# Antibody variants against an alpha-L-fucosidase C-terminal domain-containing protein

The target is an alpha-L-fucosidase C-terminal domain-containing protein from Streptomyces.

Target sequence: MAQLGDDVRFTVRPDKAFYIHSLTRPGAKLTVEAPVPVRAGDRVTMLGHDRPLTWTVSNGALVIDVPEAARRAGRHVWVFEVQWHG

Starting antibody Fv, with heavy (H:) and light (L:) chains each numbered sequentially: VH: EVQLVQSGAEVKKPGESLKISCKGSGYSSTFYLIGWVRQMPGKGLEWMGDIFILVDYPTYSEKFKVQVTISADKSISTAYLQWSSLKASDTAMYYCARRKVAVSQYPRIYFDYWGQGTLVTVSS VL: DIVMTQTPLSLSVTPGQPASISCRSSQSLVNSNGYYNLHWYLQKPGQSPQLLIYKVSNRASGVPDRFSGSGSGTDFTLKISRVEAEDVGVYYCSQMYDYPFTFGQGTKVEIK

Structure prediction before any mutation:
Amino acid sequence: MAQLGDDVRFTVRPDKAFYIHSLTRPGAKLTVEAPVPVRAGDRVTMLGHDRPLTWTVSNGALVIDVPEAARRAGRHVWVFEVQWHG
Amino acid sequence: EVQLVQSGAEVKKPGESLKISCKGSGYSSTFYLIGWVRQMPGKGLEWMGDIFILVDYPTYSEKFKVQVTISADKSISTAYLQWSSLKASDTAMYYCARRKVAVSQYPRIYFDYWGQGTLVTVSS
Amino acid sequence: DIVMTQTPLSLSVTPGQPASISCRSSQSLVNSNGYYNLHWYLQKPGQSPQLLIYKVSNRASGVPDRFSGSGSGTDFTLKISRVEAEDVGVYYCSQMYDYPFTFGQGTKVEIK
Repeated sequence: MAQLGDDVRFTVRPDKAFYIHSLTRPGAKLTVEAPVPVRAGDRVTMLGHDRPLTWTVSNGALVIDVPEAARRAGRHVWVFEVQWHG
Repeated sequence: EVQLVQSGAEVKKPGESLKISCKGSGYSSTFYLIGWVRQMPGKGLEWMGDIFILVDYPTYSEKFKVQVTISADKSISTAYLQWSSLKASDTAMYYCARRKVAVSQYPRIYFDYWGQGTLVTVSS
Repeated sequence: DIVMTQTPLSLSVTPGQPASISCRSSQSLVNSNGYYNLHWYLQKPGQSPQLLIYKVSNRASGVPDRFSGSGSGTDFTLKISRVEAEDVGVYYCSQMYDYPFTFGQGTKVEIK
């Protein structure tokens, strides 16, 4: 077991999406304390999970709700896709 | 080694435009925000805004939101601070500083490395 | 905006003596996980600010153990157990709990 299991990496596809790669199983919420250009109606999804995830922007942070089924769907990495707005 | 290198000092006249830069090296900029901090002559530090380099998306202090534009070019790990029309009151030292993008388990909201500063002098 | 108030604004210290700087926030800085986003920066003469103490009490890399931070709620303190000539400069507390991030007015530390 490695202490690096909470590593999170970010990538972007220009004008498409912002990606969050979690190497650690997320808790019930995943909070990104940075400005990201989301707006009402934008979708957040996770690889291996078939329904969009609920999310909010609170106190300058993006907060993603990660249901138990989504947390169980990953094994080594959890990849979240956030719709991109420039 | 981690470095933030800012563009050189500027002497400008009121009404001129200006764009100053902050280039990061020795780390992956995709995990960091760059903040801009103003220090007027003989005064303290004022946070102007941050930019998440990866997504080129800034947050502004309301005081500075209409006065400056903060932008980034992630391909060269560089953040920018820009004025369309300088005023004498913009005379100050401008610092860039980095902070890591904080995630739920490890809040890391503090500036751990600072650039050398860019002195901007605006006078007739 | 969260107002950060430092006292004193100026401090003249005999070398080898202790120094103490107070920082008060206009509202509590504790987040829901019990952590405080309260930090201290030092700006030595002619230099950029540098991180000194983060999250109330954690020394940044390379900071000597004569520097310590403490506090909770709205009241925070930076202490220098034995002031040295290299410690002169302006000390700023800062909150990064809520936008806009704000700094105290600064405390100028000099050797007398």

All structures and outcomes here are a model's predictions, plausible but untested by experiment.

## 1. H:L33->G

H:L33, in CDR-H1, rests against target A34 and P35. What happens when glycine replaces it?

Predicted binding is weaker, and the model cannot place the antibody confidently. Removing the side chain probably costs nonpolar contact with this target loop. The starting design stays.

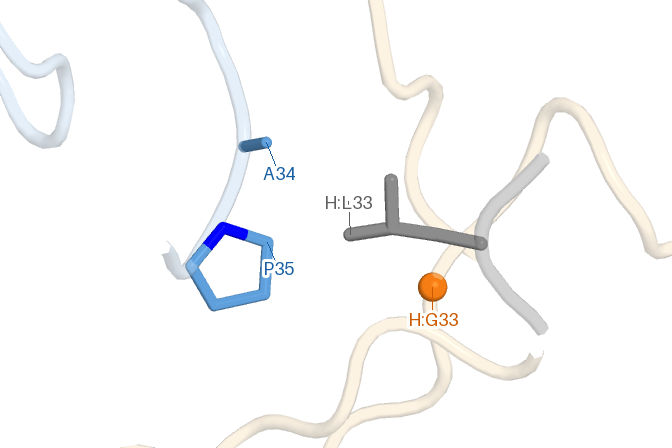
H:L33->G beside target A34 and P35, with the old side chain gray, the new residue orange and the target blue. Here and below, any dashes link polar atoms that lie close in one sampled model; the description keeps to bonds found in a majority of the models.

## 2. H:R99->T and H:S104->T

In CDR-H3, H:R99 hydrogen-bonds to the backbone of target E33, while H:S104 bonds to that of target T31 through both backbone and side chain. How do two threonines compare?

The pair is expected to hurt and is dropped. No reliable pose emerges. Threonine may lack arginine's reach or crowd serine's site, but the two effects cannot be separated.

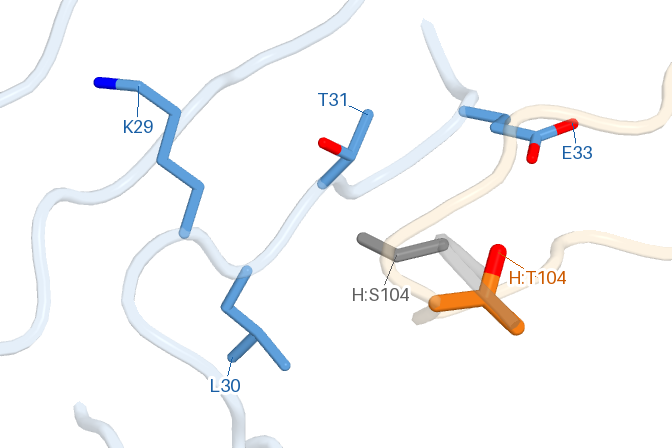
H:S104->T near target K29, L30, T31 and E33.

## 3. H:F31->L and H:Y110->P

H:F31, in CDR-H1, lies against target R9 and F10, while H:Y110, in CDR-H3, has no consistent target contact. What do leucine and proline do here?

Predicted affinity increases greatly, and both mutations are carried forward. H:L31 touches only F10, and H:P110 has no steady partner. Elsewhere, H:K100 gains a salt bridge to target D6, H:V55 reaches target P37, and H:R108 settles against target E33, which H:R99 and H:I109 release. Proline may favor a better-fitting CDR-H3 shape, although neither mutation can be credited alone.

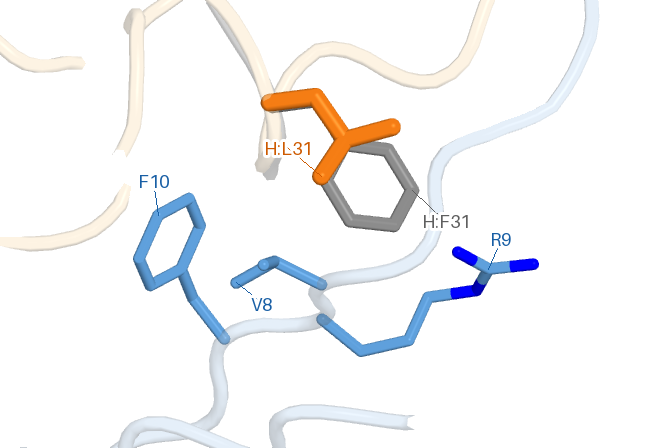
H:F31->L beside target V8, R9 and F10.

## 4. H:R108->K

H:R108, in CDR-H3, lies against target E33, forms a salt bridge with it, and hydrogen-bonds to the backbone of target N59. How does lysine fare?

Predicted affinity decreases, so arginine stays. Lysine keeps both E33 interactions but loses the bond to N59. Arginine's broad guanidinium group can probably serve two partners where lysine's amine reaches only one.

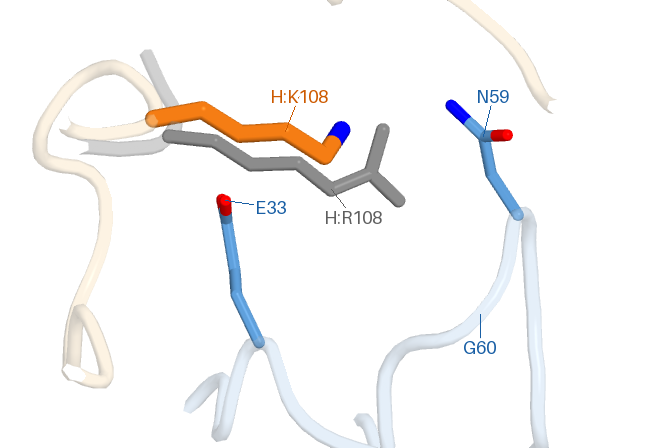
H:R108->K with target E33, N59 and G60.

## 5. H:L54->W and H:P58->V

In CDR-H2, H:L54 nestles against the target's strand residues F10, T11, V12 and F18, while H:P58 grazes target P35. What follows from tryptophan and valine?

This variant is expected to be a much weaker binder and is set aside. Its pose is uncertain. Tryptophan may be too bulky, or losing proline may alter the loop.

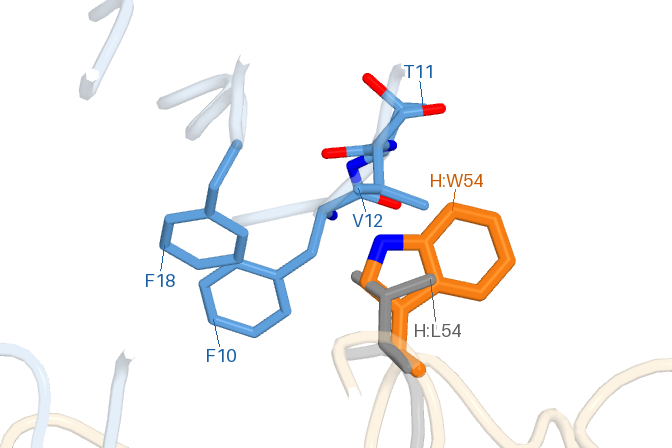
H:L54->W, overlaid on the earlier design's pose, with target F10, T11, V12 and F18.

## 6. L:Y99->F

L:Y99, in CDR-L3, contacts target N59 and G60. What is the effect of removing its hydroxyl?

Predicted binding is stronger, making this the best design so far. Phenylalanine touches the same two residues, while H:S104 loses its side-chain bond to target T31 and H:R108 its packing against target E33. These contacts do not explain the gain. Possibly the hydroxyl sheds water without finding a good partner.

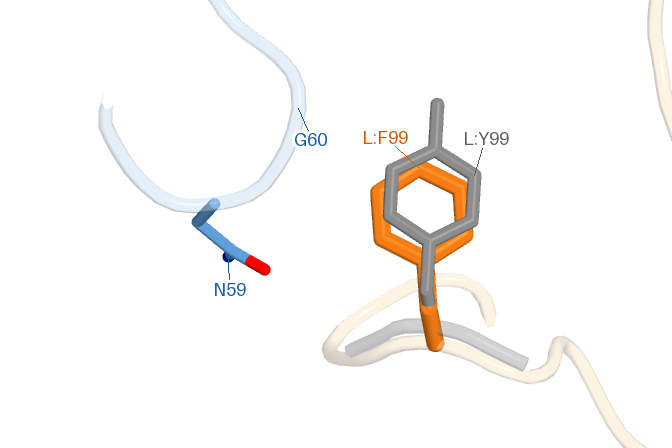
L:Y99->F beside target N59 and G60.

## 7. H:L33->G

In the best design so far, H:L33 still covers target A34 and P35. How does glycine behave in this background?

Predicted affinity decreases sharply, and leucine is retained. Glycine makes no lasting target contact. H:T59 now touches P35 and H:R108 leans on target E33, but these apparently cannot replace leucine's nonpolar surface.

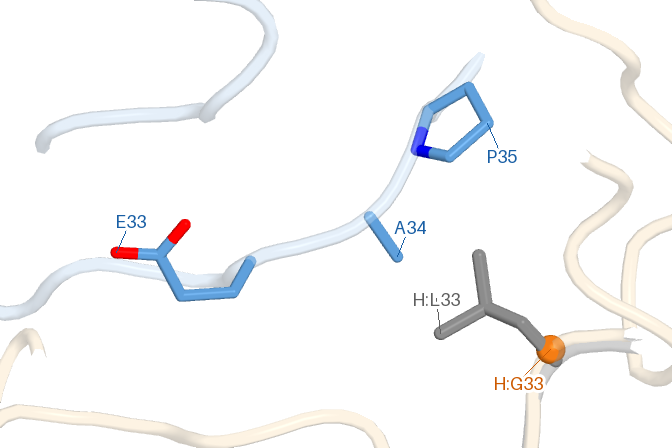
H:L33->G near target E33, A34 and P35.

## 8. H:R108->K

With L:F99 present, H:R108 has its salt bridge to target E33 and its bond to the backbone of target N59. What does lysine do now?

The mutation is again expected to hurt and is not kept. The salt bridge survives, but the N59 bond disappears, as do L:Y97's backbone bond to N59 and L:F99's contact with target G60. Arginine may help hold this target loop against the light chain.

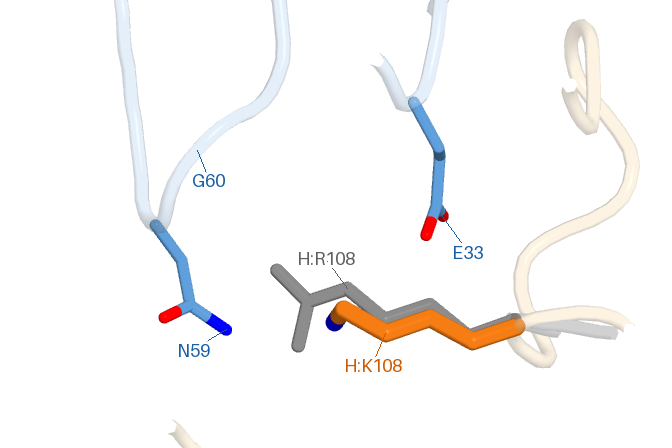
H:R108->K beside target E33, N59 and G60.

## 9. H:S104->R and L:Y97->S

H:S104 pairs backbone to backbone with target T31, and the backbone of L:Y97, in CDR-L3, bonds to target N59. What comes of arginine and serine?

Predicted binding is essentially unchanged, so neither mutation is adopted. H:R104 trades the T31 bond for a salt bridge to target D7, and L:S97 keeps its backbone bond. At target E33, H:R99 gains a salt bridge and H:R108 gains packing, while H:A102 loses its packing. Gains and losses plausibly cancel.

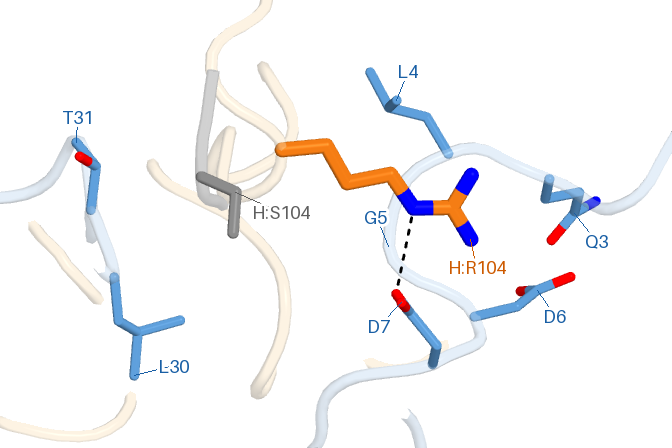
H:S104->R with target Q3 through D7, L30 and T31.

## 10. H:L33->V

H:L33 spans target A34 and P35. How does valine, another branched nonpolar residue, compare?

The variant is expected to be a weaker binder, so leucine remains. Valine touches A34 but seems too short to reach P35. New contacts from H:T59 to P35, and from H:R99 and H:R108 to target E33, apparently do not compensate.

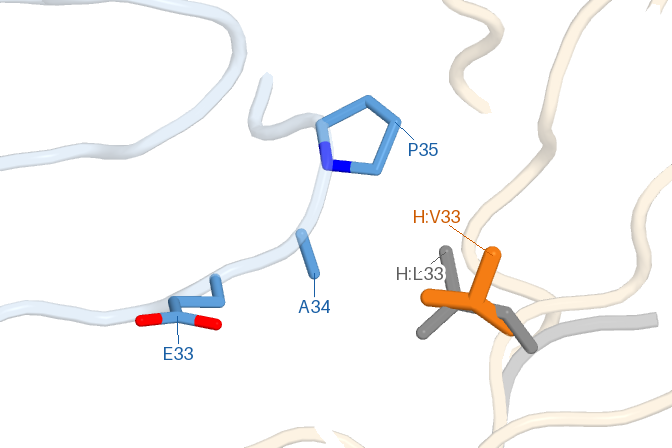
H:L33->V with target E33, A34 and P35.

## 11. H:L31->Q

H:L31 touches only target F10. What happens with polar glutamine there?

The mutation is expected to help and joins the best design so far. Glutamine lies along target R9 and F10 and hydrogen-bonds to F10's backbone. Its amide probably satisfies an exposed backbone group of this strand while its carbons preserve packing. Farther away, H:R108 meets target E33 more closely, H:I109 touches target L4, and the framework residue L:Y54 bonds to the backbone of target M1.

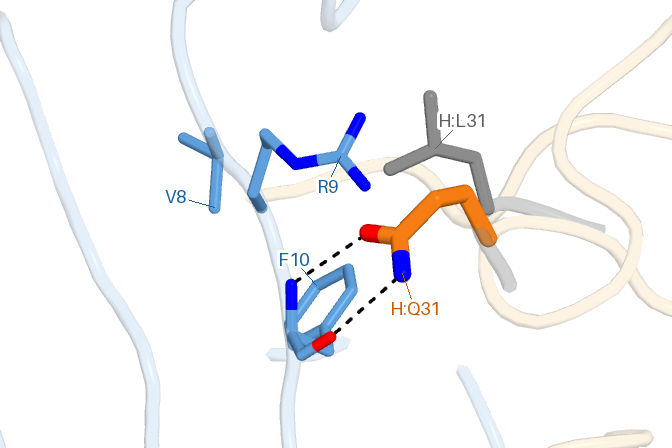
H:L31->Q beside target V8, R9 and F10.

## 12. H:L54->N

H:L54 contacts target F10, T11, V12 and F18. What does asparagine, similar in shape but polar, do here?

Predicted binding is much weaker, and the mutation is discarded. Asparagine bonds to F10's backbone but gives up leucine's packing. A hydrogen bond is probably poor compensation for uncovering this largely hydrophobic patch.

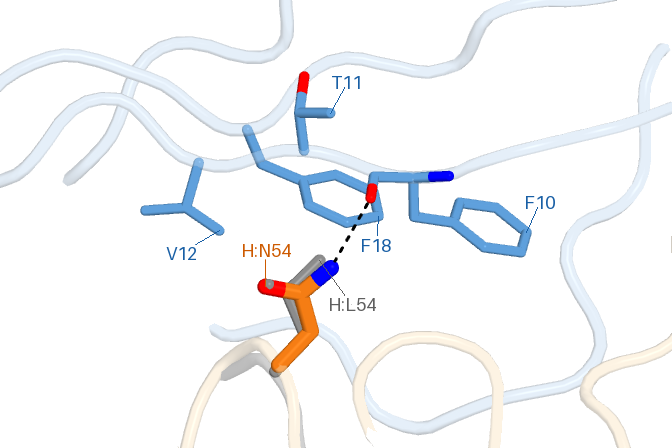
H:L54->N with target F10, T11, V12 and F18.

## 13. H:L33->I and L:D98->S

H:L33 sits against target A34 and P35, while L:D98, in CDR-L3, brushes target N59. How do isoleucine and serine fare?

Predicted affinity decreases, and neither is kept. L:S98 still only skims N59, whereas H:I33 keeps A34 and loses P35. The resemblance to valine suggests that branching near the backbone fits poorly, though the light-chain mutation may contribute.

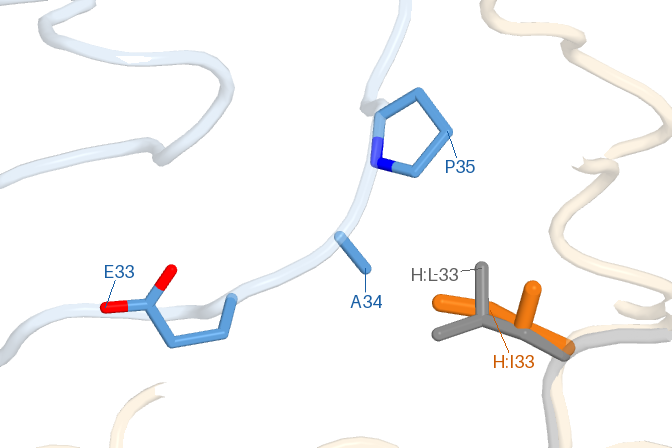
H:L33->I near target E33, A34 and P35.

## 14. H:L54->Y

H:L54 covers target T11, V12 and the aromatic F10 and F18. What is the effect of tyrosine?

It is expected to hurt greatly, so leucine stays. Tyrosine touches T11 and V12 and bonds to V12's backbone, but loses both phenylalanines. H:Q31 also loses its bond to F10. The long, flat ring probably cannot settle where leucine does.

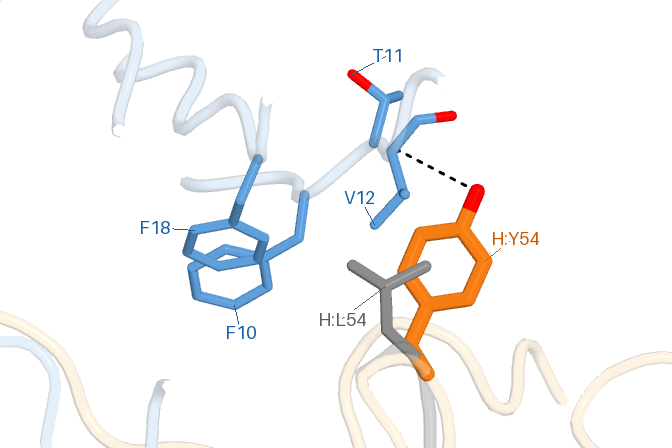
H:L54->Y beside target F10, T11, V12 and F18.

## 15. H:L54->Y and H:R108->S

H:L54 occupies that same patch, and H:R108 links target E33 and N59. What happens when tyrosine and serine replace them together?

Predicted binding is far weaker than for the best design so far, and both are rejected. The model finds no dependable pose. Tyrosine's apparent misfit may be enough to explain this, and short, neutral serine is unlikely to replace arginine's interactions.

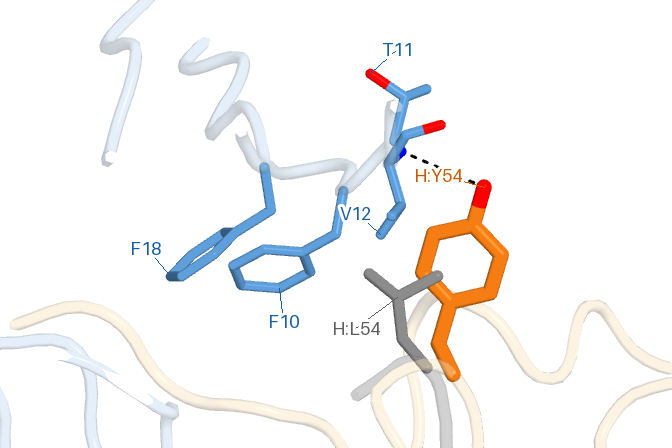
H:L54->Y in the double variant, with target F10, T11, V12 and F18.

## What the target wants from a binder

The best design overall is variant 11, which carries H:F31->Q, H:Y110->P and L:Y99->F and is expected to be a much stronger binder than the start.

Its sequence: VH: EVQLVQSGAEVKKPGESLKISCKGSGYSSTQYLIGWVRQMPGKGLEWMGDIFILVDYPTYSEKFKVQVTISADKSISTAYLQWSSLKASDTAMYYCARRKVAVSQYPRIPFDYWGQGTLVTVSS VL: DIVMTQTPLSLSVTPGQPASISCRSSQSLVNSNGYYNLHWYLQKPGQSPQLLIYKVSNRASGVPDRFSGSGSGTDFTLKISRVEAEDVGVYYCSQMYDFPFTFGQGTKVEIK

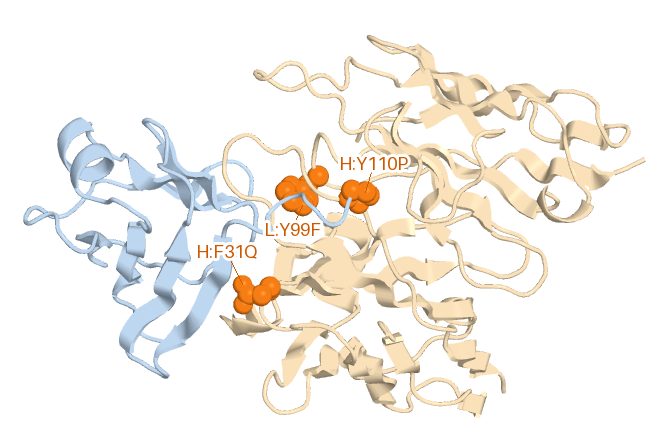
The final complex, with the target pale blue, the antibody pale orange and side chains that differ from the start as orange spheres.

The predictions favor a closely fitted hydrophobic core, with H:L54 against target F10, T11, V12 and F18, and H:L33 across target A34 and P35. H:F52, H:V55, H:Y57, H:V101 and H:V103 extend this surface, though no variant tests them.

Around the core, they favor polar side chains that both pack and reach the target's backbone: H:Q31 at target F10, and H:R108 bridging target E33 and N59. CDR-H3 also pairs its backbone with target T31 and E33 and places H:K100 against target D6. L:F99 is preferred to tyrosine beside target N59, while H:P110 is supported only as part of a pair.

The predictions argue against replacing H:L54 with polar or large aromatic residues, shortening H:L33 or moving its branch point, and swapping H:R108 for lysine. A new hydrogen bond is expected to help where packing is preserved, but not where it costs the hydrophobic core.